# Minibinder variants against a possible transcriptional regulatory protein from Mycobacteriales

The starting design is a helical minibinder of 67 residues, modelled against a possible transcriptional regulatory protein from Mycobacteriales, or perhaps one domain of it. All structures and binding effects here are computed rather than measured.

Target sequence: MALLLREAIGDTLRSARSGQGKTLREVSDSARVSLGYLSEVERGRKEASSELLAAICGALDVPLSQVLSEVSERLARREAPVAASEAALASTAGSLSGIDVATKVVIPQVRAMAAA

Starting binder: SEVMKEVMKILYKEADPKDVKAVISAGHEELKRILKKLIEKYKNEPYVLLSYMIMLKTAQHVDELNN

The predicted pose of the binder on its target:
Amino acid sequence: MALLLREAIGDTLRSARSGQGKTLREVSDSARVSLGYLSEVERGRKEASSELLAAICGALDVPLSQVLSEVSERLARREAPVAASEAALASTAGSLSGIDVATKVVIPQVRAMAAA
Amino acid sequence: SEVMKEVMKILYKEADPKDVKAVISAGHEELKRILKKLIEKYKNEPYVLLSYMIMLKTAQHVDELNN
């Protein structure tokens, strides 16, 4: 279901581990998860529970909140040009559809509130 | 936008509808208070928290692009 979010979390965890020079085995041992499980989480193939994400982040000495902040910032920066373009096209086309409608309504409303 | 489709699916499935409506309808000062409450309420649901964070940061970056 959350393929893109899982992949972004996994990639961020892998980058943090690699940036510290730690192996899968070192982190999996410290977090008390199997090496295979950690490998699958890093590749976005497994959705880890909050407890397991916290354990992995603890093994990396990185707060889970920091991981979520980095993932959200990365995805938001990728999404913003697309959302801005879709909002502009919707304005000129005069109609919206599906899940993109909810996204376009939310984004303009948040922007209007910030301007007020 | 495939990211926003995943975000909305998570929020519609796993978040309280009243919280989603509150975020959408809030002004920016009320939004700060709501976010503090949402962080505590969903502290054990990282994908729900992530979904809210993506939505709000995307809106912030869209605003920066238009300015």
């Amino acid at each position: 279901m959350a393929l893109l979010l899982r992949e972004a979390i996994g990639d961020t965890l892998r980058s943090a581990r690699s940036g510290q020079g730690k192996t899968l085995r070192e982190v999996s041992d410290s977090a008390r998860v199997s090496l295979g499980y950690l490998s699958e989480v890093e590749r976005g193939r497994k959705e880890a529970s909050s407890e397991l994400l916290a354990a992995i982040c603890g093994a990396l000495d990185v707060p889970l909140s920091q991981v979520l902040s980095e993932v959200s910032e990365r995805l938001a920066r990728r999404e913003a040009p697309v959302a801005a373009s879709e909002a502009a096209l919707a304005s000129t086309a005069g109609s919206l559809s599906g899940i993109d409608v909810a996204t376009k309504v939310v984004i303009p409303q948040v922007r209007a509130m910030a301007a007020a | 936008s495939e990211v926003m489709k995943e975000v909305m699916k998570i929020l519609y499935k796993e978040a309280d509808p009243k919280d989603v409506k509150a975020v959408i309808s809030a002004g920016h000062e009320e939004l700060k208070r709501i976010l503090k409450k949402l962080i505590e309420k969903y502290k054990n649901e990282p994908y729900v928290l992530l979904s809210y964070m993506i939505m709000l940061k995307t809106a912030q970056h869209v605003d920066e692009l238009n300015n």

Binder helix 4 lies along the target, with Leu50, Met53 and Ile54 covering a hydrophobic patch that includes target Leu5, Leu68 and Leu75. From helix 1, Glu6 hydrogen-bonds to the backbone of target Leu3, Leu4 and Leu5.

Each candidate is made from, and compared with, the incumbent, the best design so far. Residues belong to the binder unless marked as the target's.

## 1. Met4Asn + Ser25Gln

Met4 rests against target Glu79, while Ser25 has no steady target contact. Predicted binding is weaker, so the start remains the incumbent. The binder shifts, Asn4 meets target Ala114, and Ser1 loses its hydrogen bond to target Glu79. Methionine may help hold helix 1 in place, though the two changes are not separated.

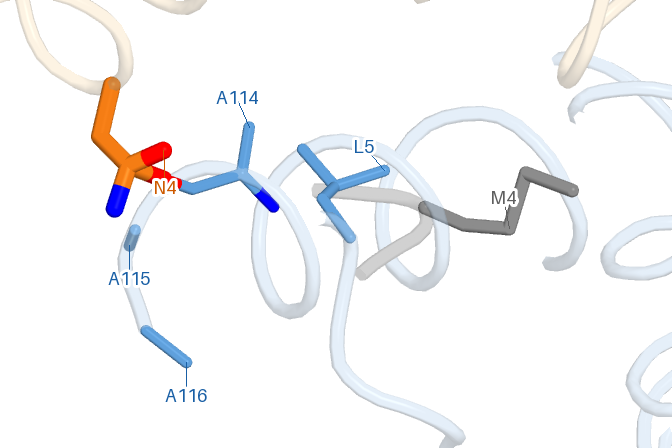
Met4Asn near target Leu5 and Ala114, with the old binder overlaid on the new pose (old side chain gray, new orange, target blue). In every panel, a dashed line is a polar contact in that particular model; a bond that most other predictions lack is treated as absent in the text.

## 2. Val3Ile + Lys57Trp

Val3 touches target Leu4 and Leu75, and Lys57 hydrogen-bonds to target Ser69 and Ser72. Predicted affinity is far lower. The candidate cannot be placed reliably, so its contacts are unknown. A bulky indole plausibly suits these serines less than a flexible amine does.

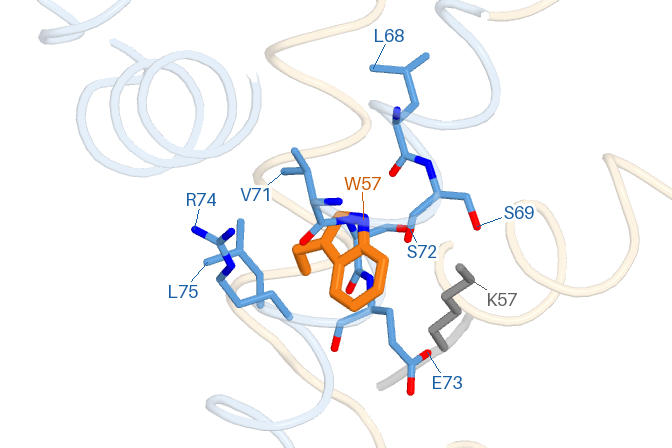
Lys57Trp overlaid on the earlier pose, near target Ser69, Ser72 and Glu73.

## 3. Leu31Arg

Leu31, in helix 3, makes no lasting contact with the target. The modelled interaction gets stronger, and this candidate becomes the incumbent. Arg31 has no steady partner either, but the pose shifts, bringing Tyr47 onto target Met1 and Leu49 onto target Leu68. The benefit appears indirect.

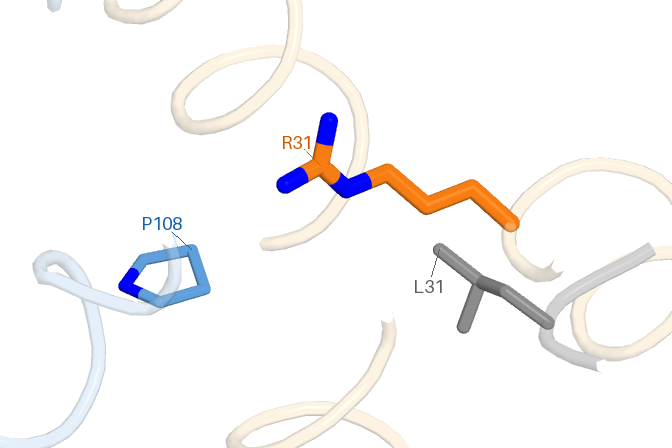
Leu31Arg and target Pro108, with the old binder overlaid on the new pose.

## 4. Glu2Ile

Glu2, in helix 1, only grazes target Ala2. Predicted affinity is about the same, and the incumbent stays. Ile2 is just as peripheral, which probably explains why removing the charge matters little in this pose.

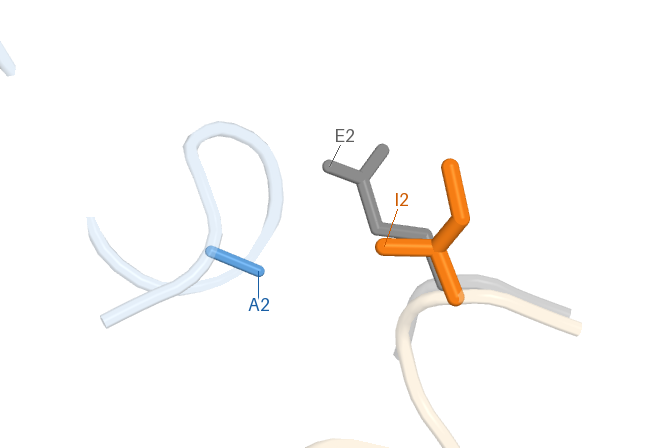
Glu2Ile beside target Ala2.

## 5. Met4Glu + Thr58Trp

Met4 and Thr58 both lean on target Glu79. Predicted binding is much weaker. Trp58 reaches target Ala84, the binder moves, and Lys57 loses its hydrogen bonds to target Ser69 and Ser72. The large ring may displace helix 4, and Glu4 may be repelled by target Glu79.

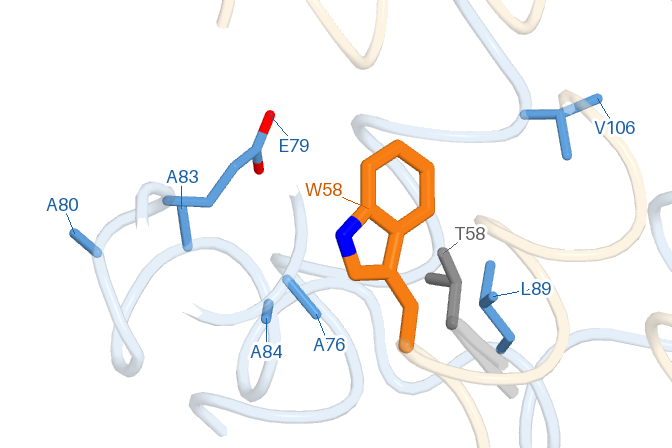
Thr58Trp near target Glu79, Ala80 and Ala84.

## 6. Ser51Met + Lys57Arg

Ser51 has no steady target partner, while Lys57 bonds to target Ser69 and Ser72. Predicted affinity is higher, and both changes are carried forward. In a shifted pose, Met51 reaches target Leu5 and Arg57 keeps a hydrogen bond to target Ser69. Wider coverage of the hydrophobic patch is a plausible reason, but either change could contribute.

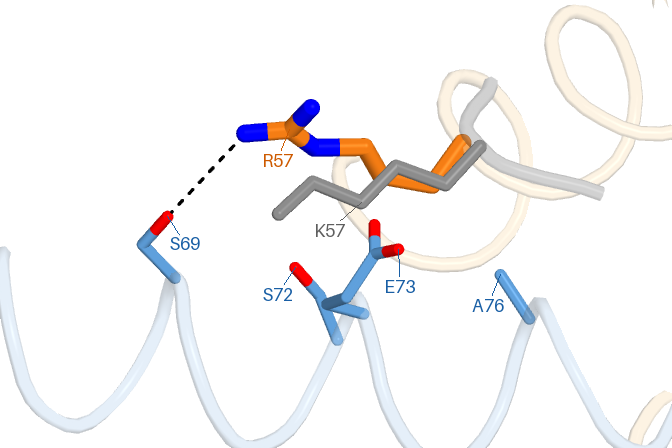
Lys57Arg beside target Ser69, Ser72 and Glu73.

## 7. Ala59Val + Val62Trp

Ala59 lacks a regular target contact, and Val62 sits on target Ala80, Ala83 and Ala84. The modelled interaction gets much weaker. Neither new residue settles on the target, and Met51 leaves target Leu5 as the pose shifts. Alanines let helices approach closely, which may leave too little room for tryptophan.

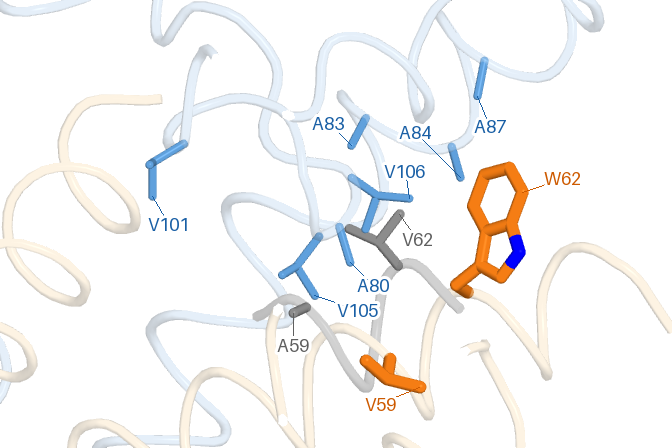
Val62Trp and Ala59Val with target Ala80, Ala83 and Ala84.

## 8. Val3Ile + His28Asn

Val3 now touches target Leu75 and Glu79. His28 contacts target Thr103 and makes a backbone hydrogen bond to target Asp100. Predicted binding is weaker. Ile3 trades target Leu75 for target Leu4 and Arg78, and Asn28 holds no steady contact. Either loss could explain the decline.

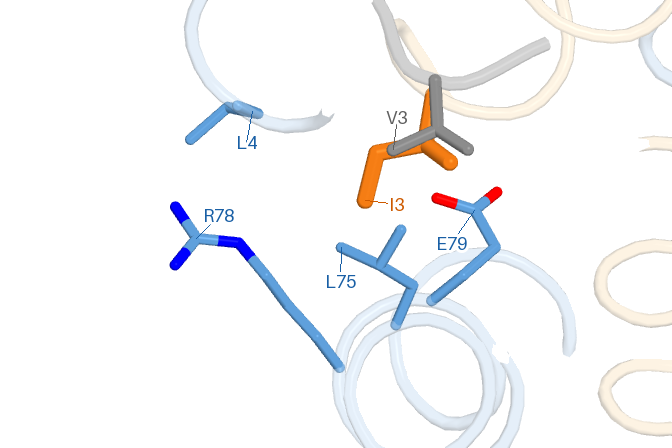
Val3Ile among target Leu4, Leu75, Arg78 and Glu79.

## 9. Lys9Asp + His61Ile

Lys9 makes no stable target contact. His61 hydrogen-bonds to target Glu73 and lies against target Ala76 and Arg77. Predicted binding is stronger, making this the new incumbent. Ile61 covers target Ala76, Arg77 and Ala80, and the shifted pose gives Glu2 a salt bridge to target Arg78. An aliphatic side chain may suit the alanine methyls and the arginine's carbon chain, although Asp9, without a steady contact, could help indirectly.

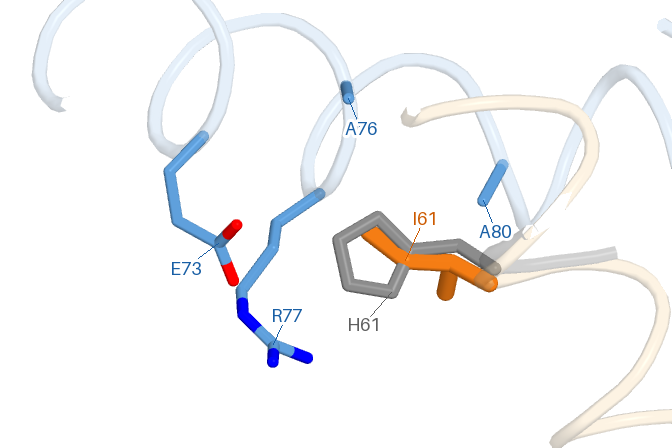
His61Ile with target Glu73, Ala76, Arg77 and Ala80.

## 10. Tyr12Lys + Ala59Leu

Neither Tyr12 nor Ala59 consistently touches the target. The modelled interaction is essentially unchanged, and the changes are not kept. The new residues also stay off the interface. Ile24 loses target Met113, suggesting that this contact is worth little.

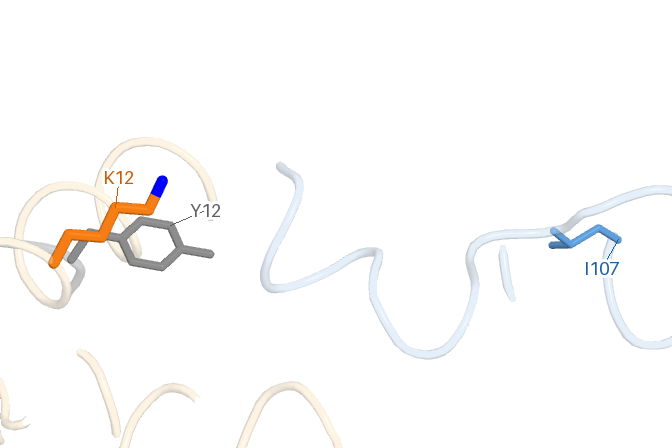
Tyr12Lys with target Ile107.

## 11. Thr58Met + Ile61Phe

Thr58 contacts target Glu79 and Ala80, next to Ile61 on target Ala76, Arg77 and Ala80. Predicted affinity is much lower. Both replacements still reach that helix, but the binder shifts and loses the bridge from Glu2 to target Arg78. Extra bulk on helix 4 may pry helix 1 out of position.

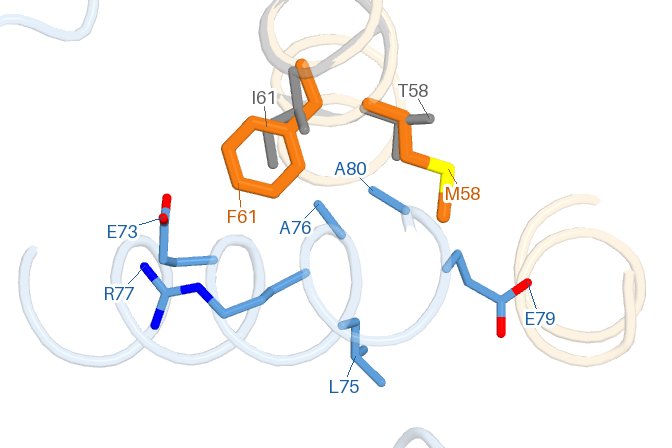
Ile61Phe and Thr58Met near target Ala76, Arg77 and Glu79, with the old binder overlaid on the new pose.

## 12. Leu56Ala + Arg57Val

Leu56 has no persistent target contact. Arg57 now forms a salt bridge with target Glu73, though it also lies near the like charge of target Arg77. Predicted binding is far weaker. Val57 touches only target Ala76, and Glu2 loses its bridge too. Removing the long cationic side chain is a likely cause, though Leu56Ala may contribute.

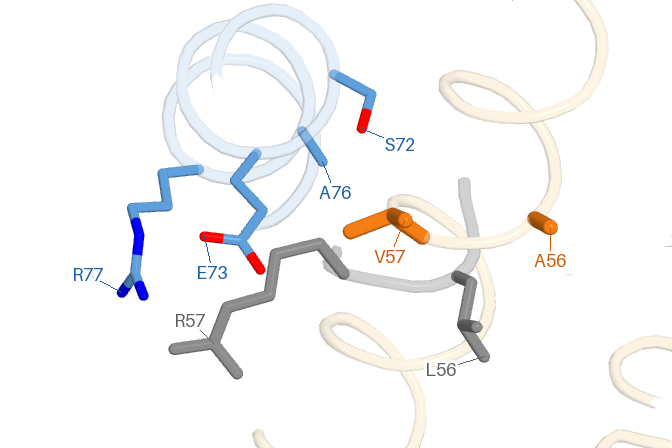
Arg57Val and Leu56Ala near target Glu73, Ala76 and Arg77.

## 13. Ala59Val + Val62Met

Ala59 is off the interface, while Val62 covers target Ala80, Ala83 and Ala84. Predicted affinity stays about level, and the incumbent is retained. Met62 keeps the first two alanines, although Glu2 loses its salt bridge. Since Ala59Val is tolerated here, tryptophan is the likelier problem in candidate 7; flexible methionine can probably adapt where a rigid ring cannot.

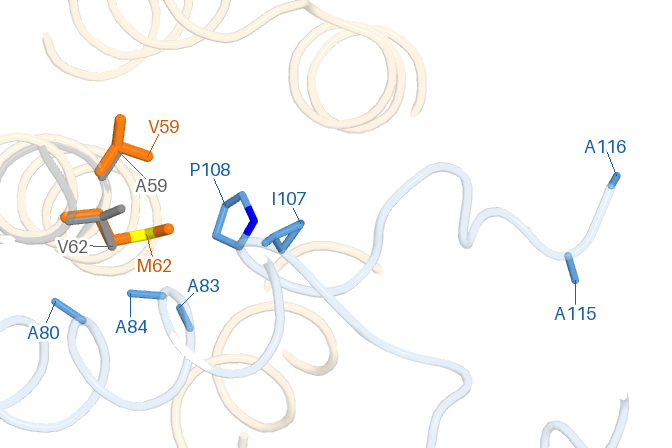
Val62Met and Ala59Val with target Ala80, Ala83 and Ala84.

## 14. Ile24Arg + Pro46Leu

Ile24 touches target Met113, and Pro46, early in helix 4, meets target Ser50 and Leu64. The modelled interaction gets far weaker. Arg24 finds no steady partner, while Leu46 adds target Leu53 and Leu68. However, the pose shifts and helix 1 loses contacts with target Arg78. Compact proline may seat the binder better.

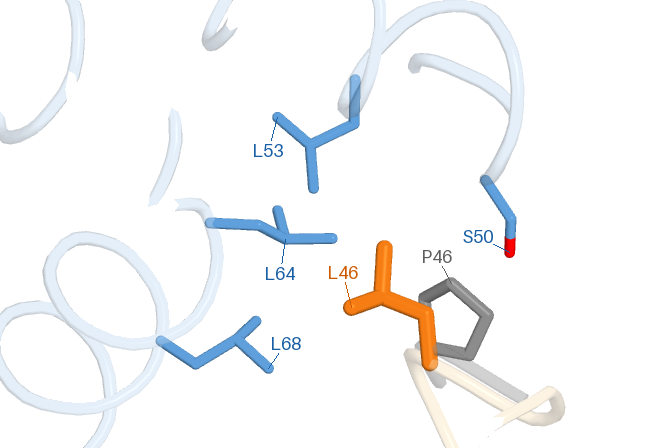
Pro46Leu among target Ser50, Leu53, Leu64 and Leu68, with the old binder overlaid on the new pose.

## 15. Arg31Lys + Arg57Lys

Arg31 lacks a steady target contact, and Arg57 pairs with target Glu73. Predicted binding is about as strong as before, so both arginines stay. Lys57 preserves the salt bridge and hydrogen-bonds to target Ser69 and Ser72. Either long, positive side chain seems to serve.

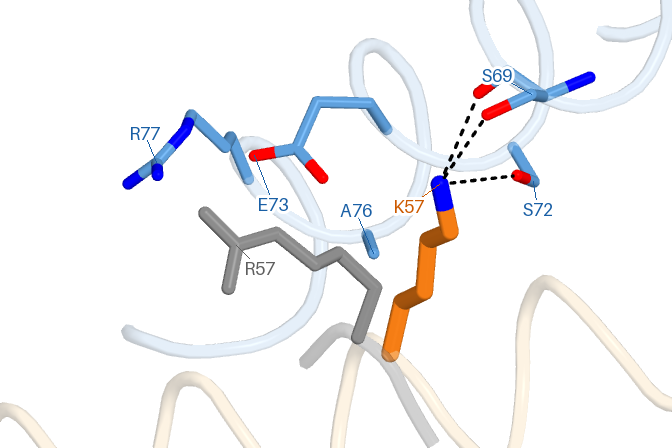
Arg57Lys beside target Ser69, Ser72 and Glu73.

## 16. Ile61Tyr

Ile61 lies across target Ala76, Arg77 and Ala80. Predicted affinity is far lower. Tyr61 keeps those neighbours and adds hydrogen bonds to target Glu73 and Arg77, but the binder moves, and helix 1 loses contacts with target Leu75 and Arg78. As with Phe61, the ring seems to fit locally at the expense of the wider interface.

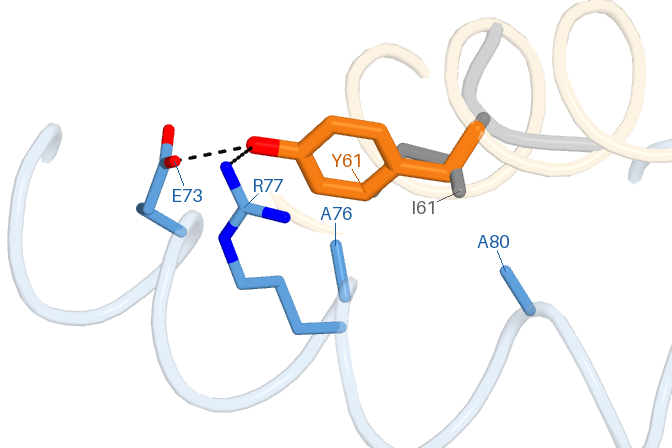
Ile61Tyr with target Glu73, Ala76, Arg77 and Ala80.

## 17. Ile24Gln

Ile24, in helix 2, rests on target Met113. The modelled interaction hardly changes, and the incumbent stands. Gln24 gives up the contact, which again looks dispensable. The drop in candidate 14 therefore more likely reflects Pro46Leu or the introduced arginine.

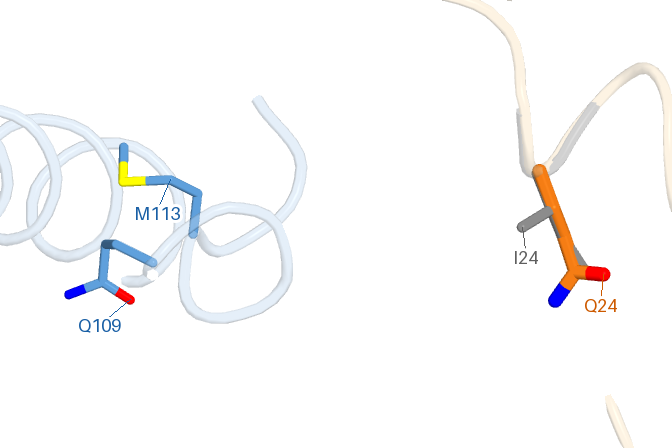
Ile24Gln near target Gln109 and Met113.

## 18. Tyr12Ile + Arg57Tyr

Tyr12 has no regular target partner, while Arg57 bridges to target Glu73. Predicted binding is much weaker. Ile12 remains off the interface. Tyr57 hydrogen-bonds to target Ser69, but the salt bridge is gone and helix 1 loses contacts as the pose shifts. A neutral hydrogen bond donor apparently cannot replace the charge.

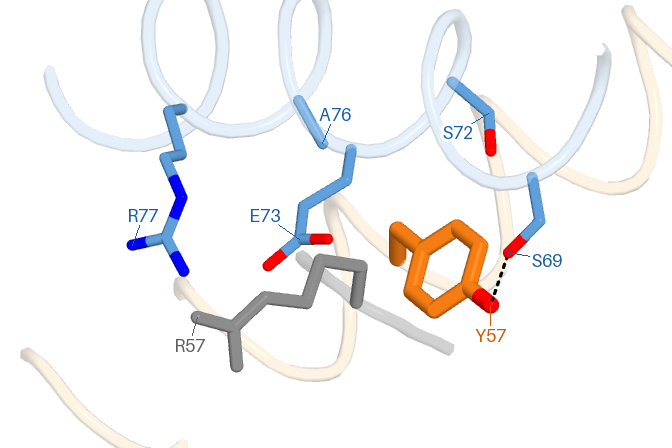
Arg57Tyr near target Ser69, Ser72 and Glu73.

## 19. Met4Thr + Arg57Phe

Met4 lies against target Glu79, and Arg57 against target Glu73 and Ala76. The modelled interaction gets much weaker. Thr4 only brushes the target, and Phe57 rests on target Ser69 and Ser72 with no polar group to offer. The lost charge probably matters, though shortening Met4 may add to the cost.

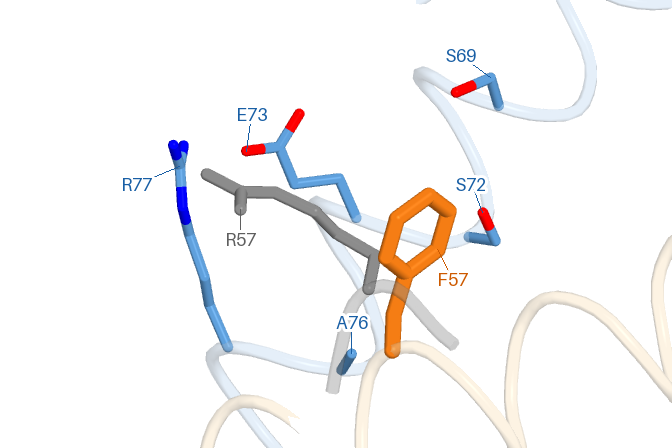
Arg57Phe with target Ser69, Ser72 and Glu73.

## The best design

Candidate 9 ranks best, carrying Lys9Asp + Leu31Arg + Ser51Met + Lys57Arg + His61Ile. Its predicted affinity is far higher than the start's, and its interface is modelled with confidence.

Final binder: SEVMKEVMDILYKEADPKDVKAVISAGHEERKRILKKLIEKYKNEPYVLLMYMIMLRTAQIVDELNN

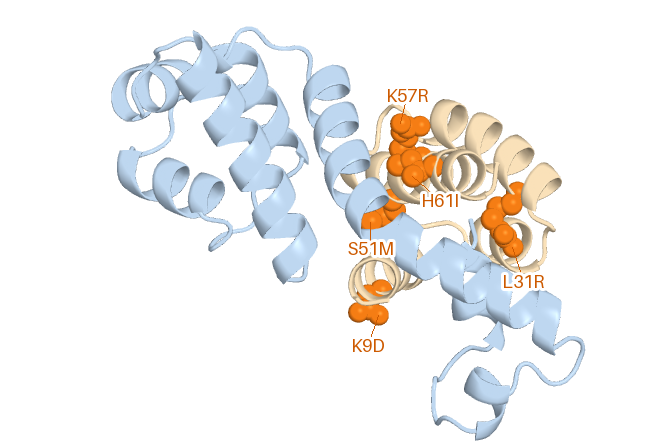
The final complex, with the target pale blue, the binder pale orange and side chains that differ from the start as orange spheres.

## What this target wants from a binder

The predictions favor a largely nonpolar face on helix 4. Pro46 and Tyr47 seat one end near target Ser50, while Leu49, Leu50, Met51, Met53 and Ile54 cover the patch around target Leu5, Leu68 and Leu75. Helix 1 adds nonpolar Val3 and Met4, with acidic Glu6 engaging the target's N-terminal backbone.

At position 57, they favor arginine or lysine facing target Glu73. Every candidate with an uncharged residue there has much weaker predicted binding, though each carries a second change. Along the target's alanine-rich stretch, they favor modest or flexible side chains: threonine at 58, isoleucine at 61, and valine or methionine at 62. Arginine or lysine also suits position 31, for reasons direct contacts do not explain.

The changes to avoid, by these predictions, are loss of the positive charge at 57 and large aromatic rings at 58, 61 or 62, with the clearest evidence at 61. Added local contacts tend not to pay when they unseat the rest of the binder.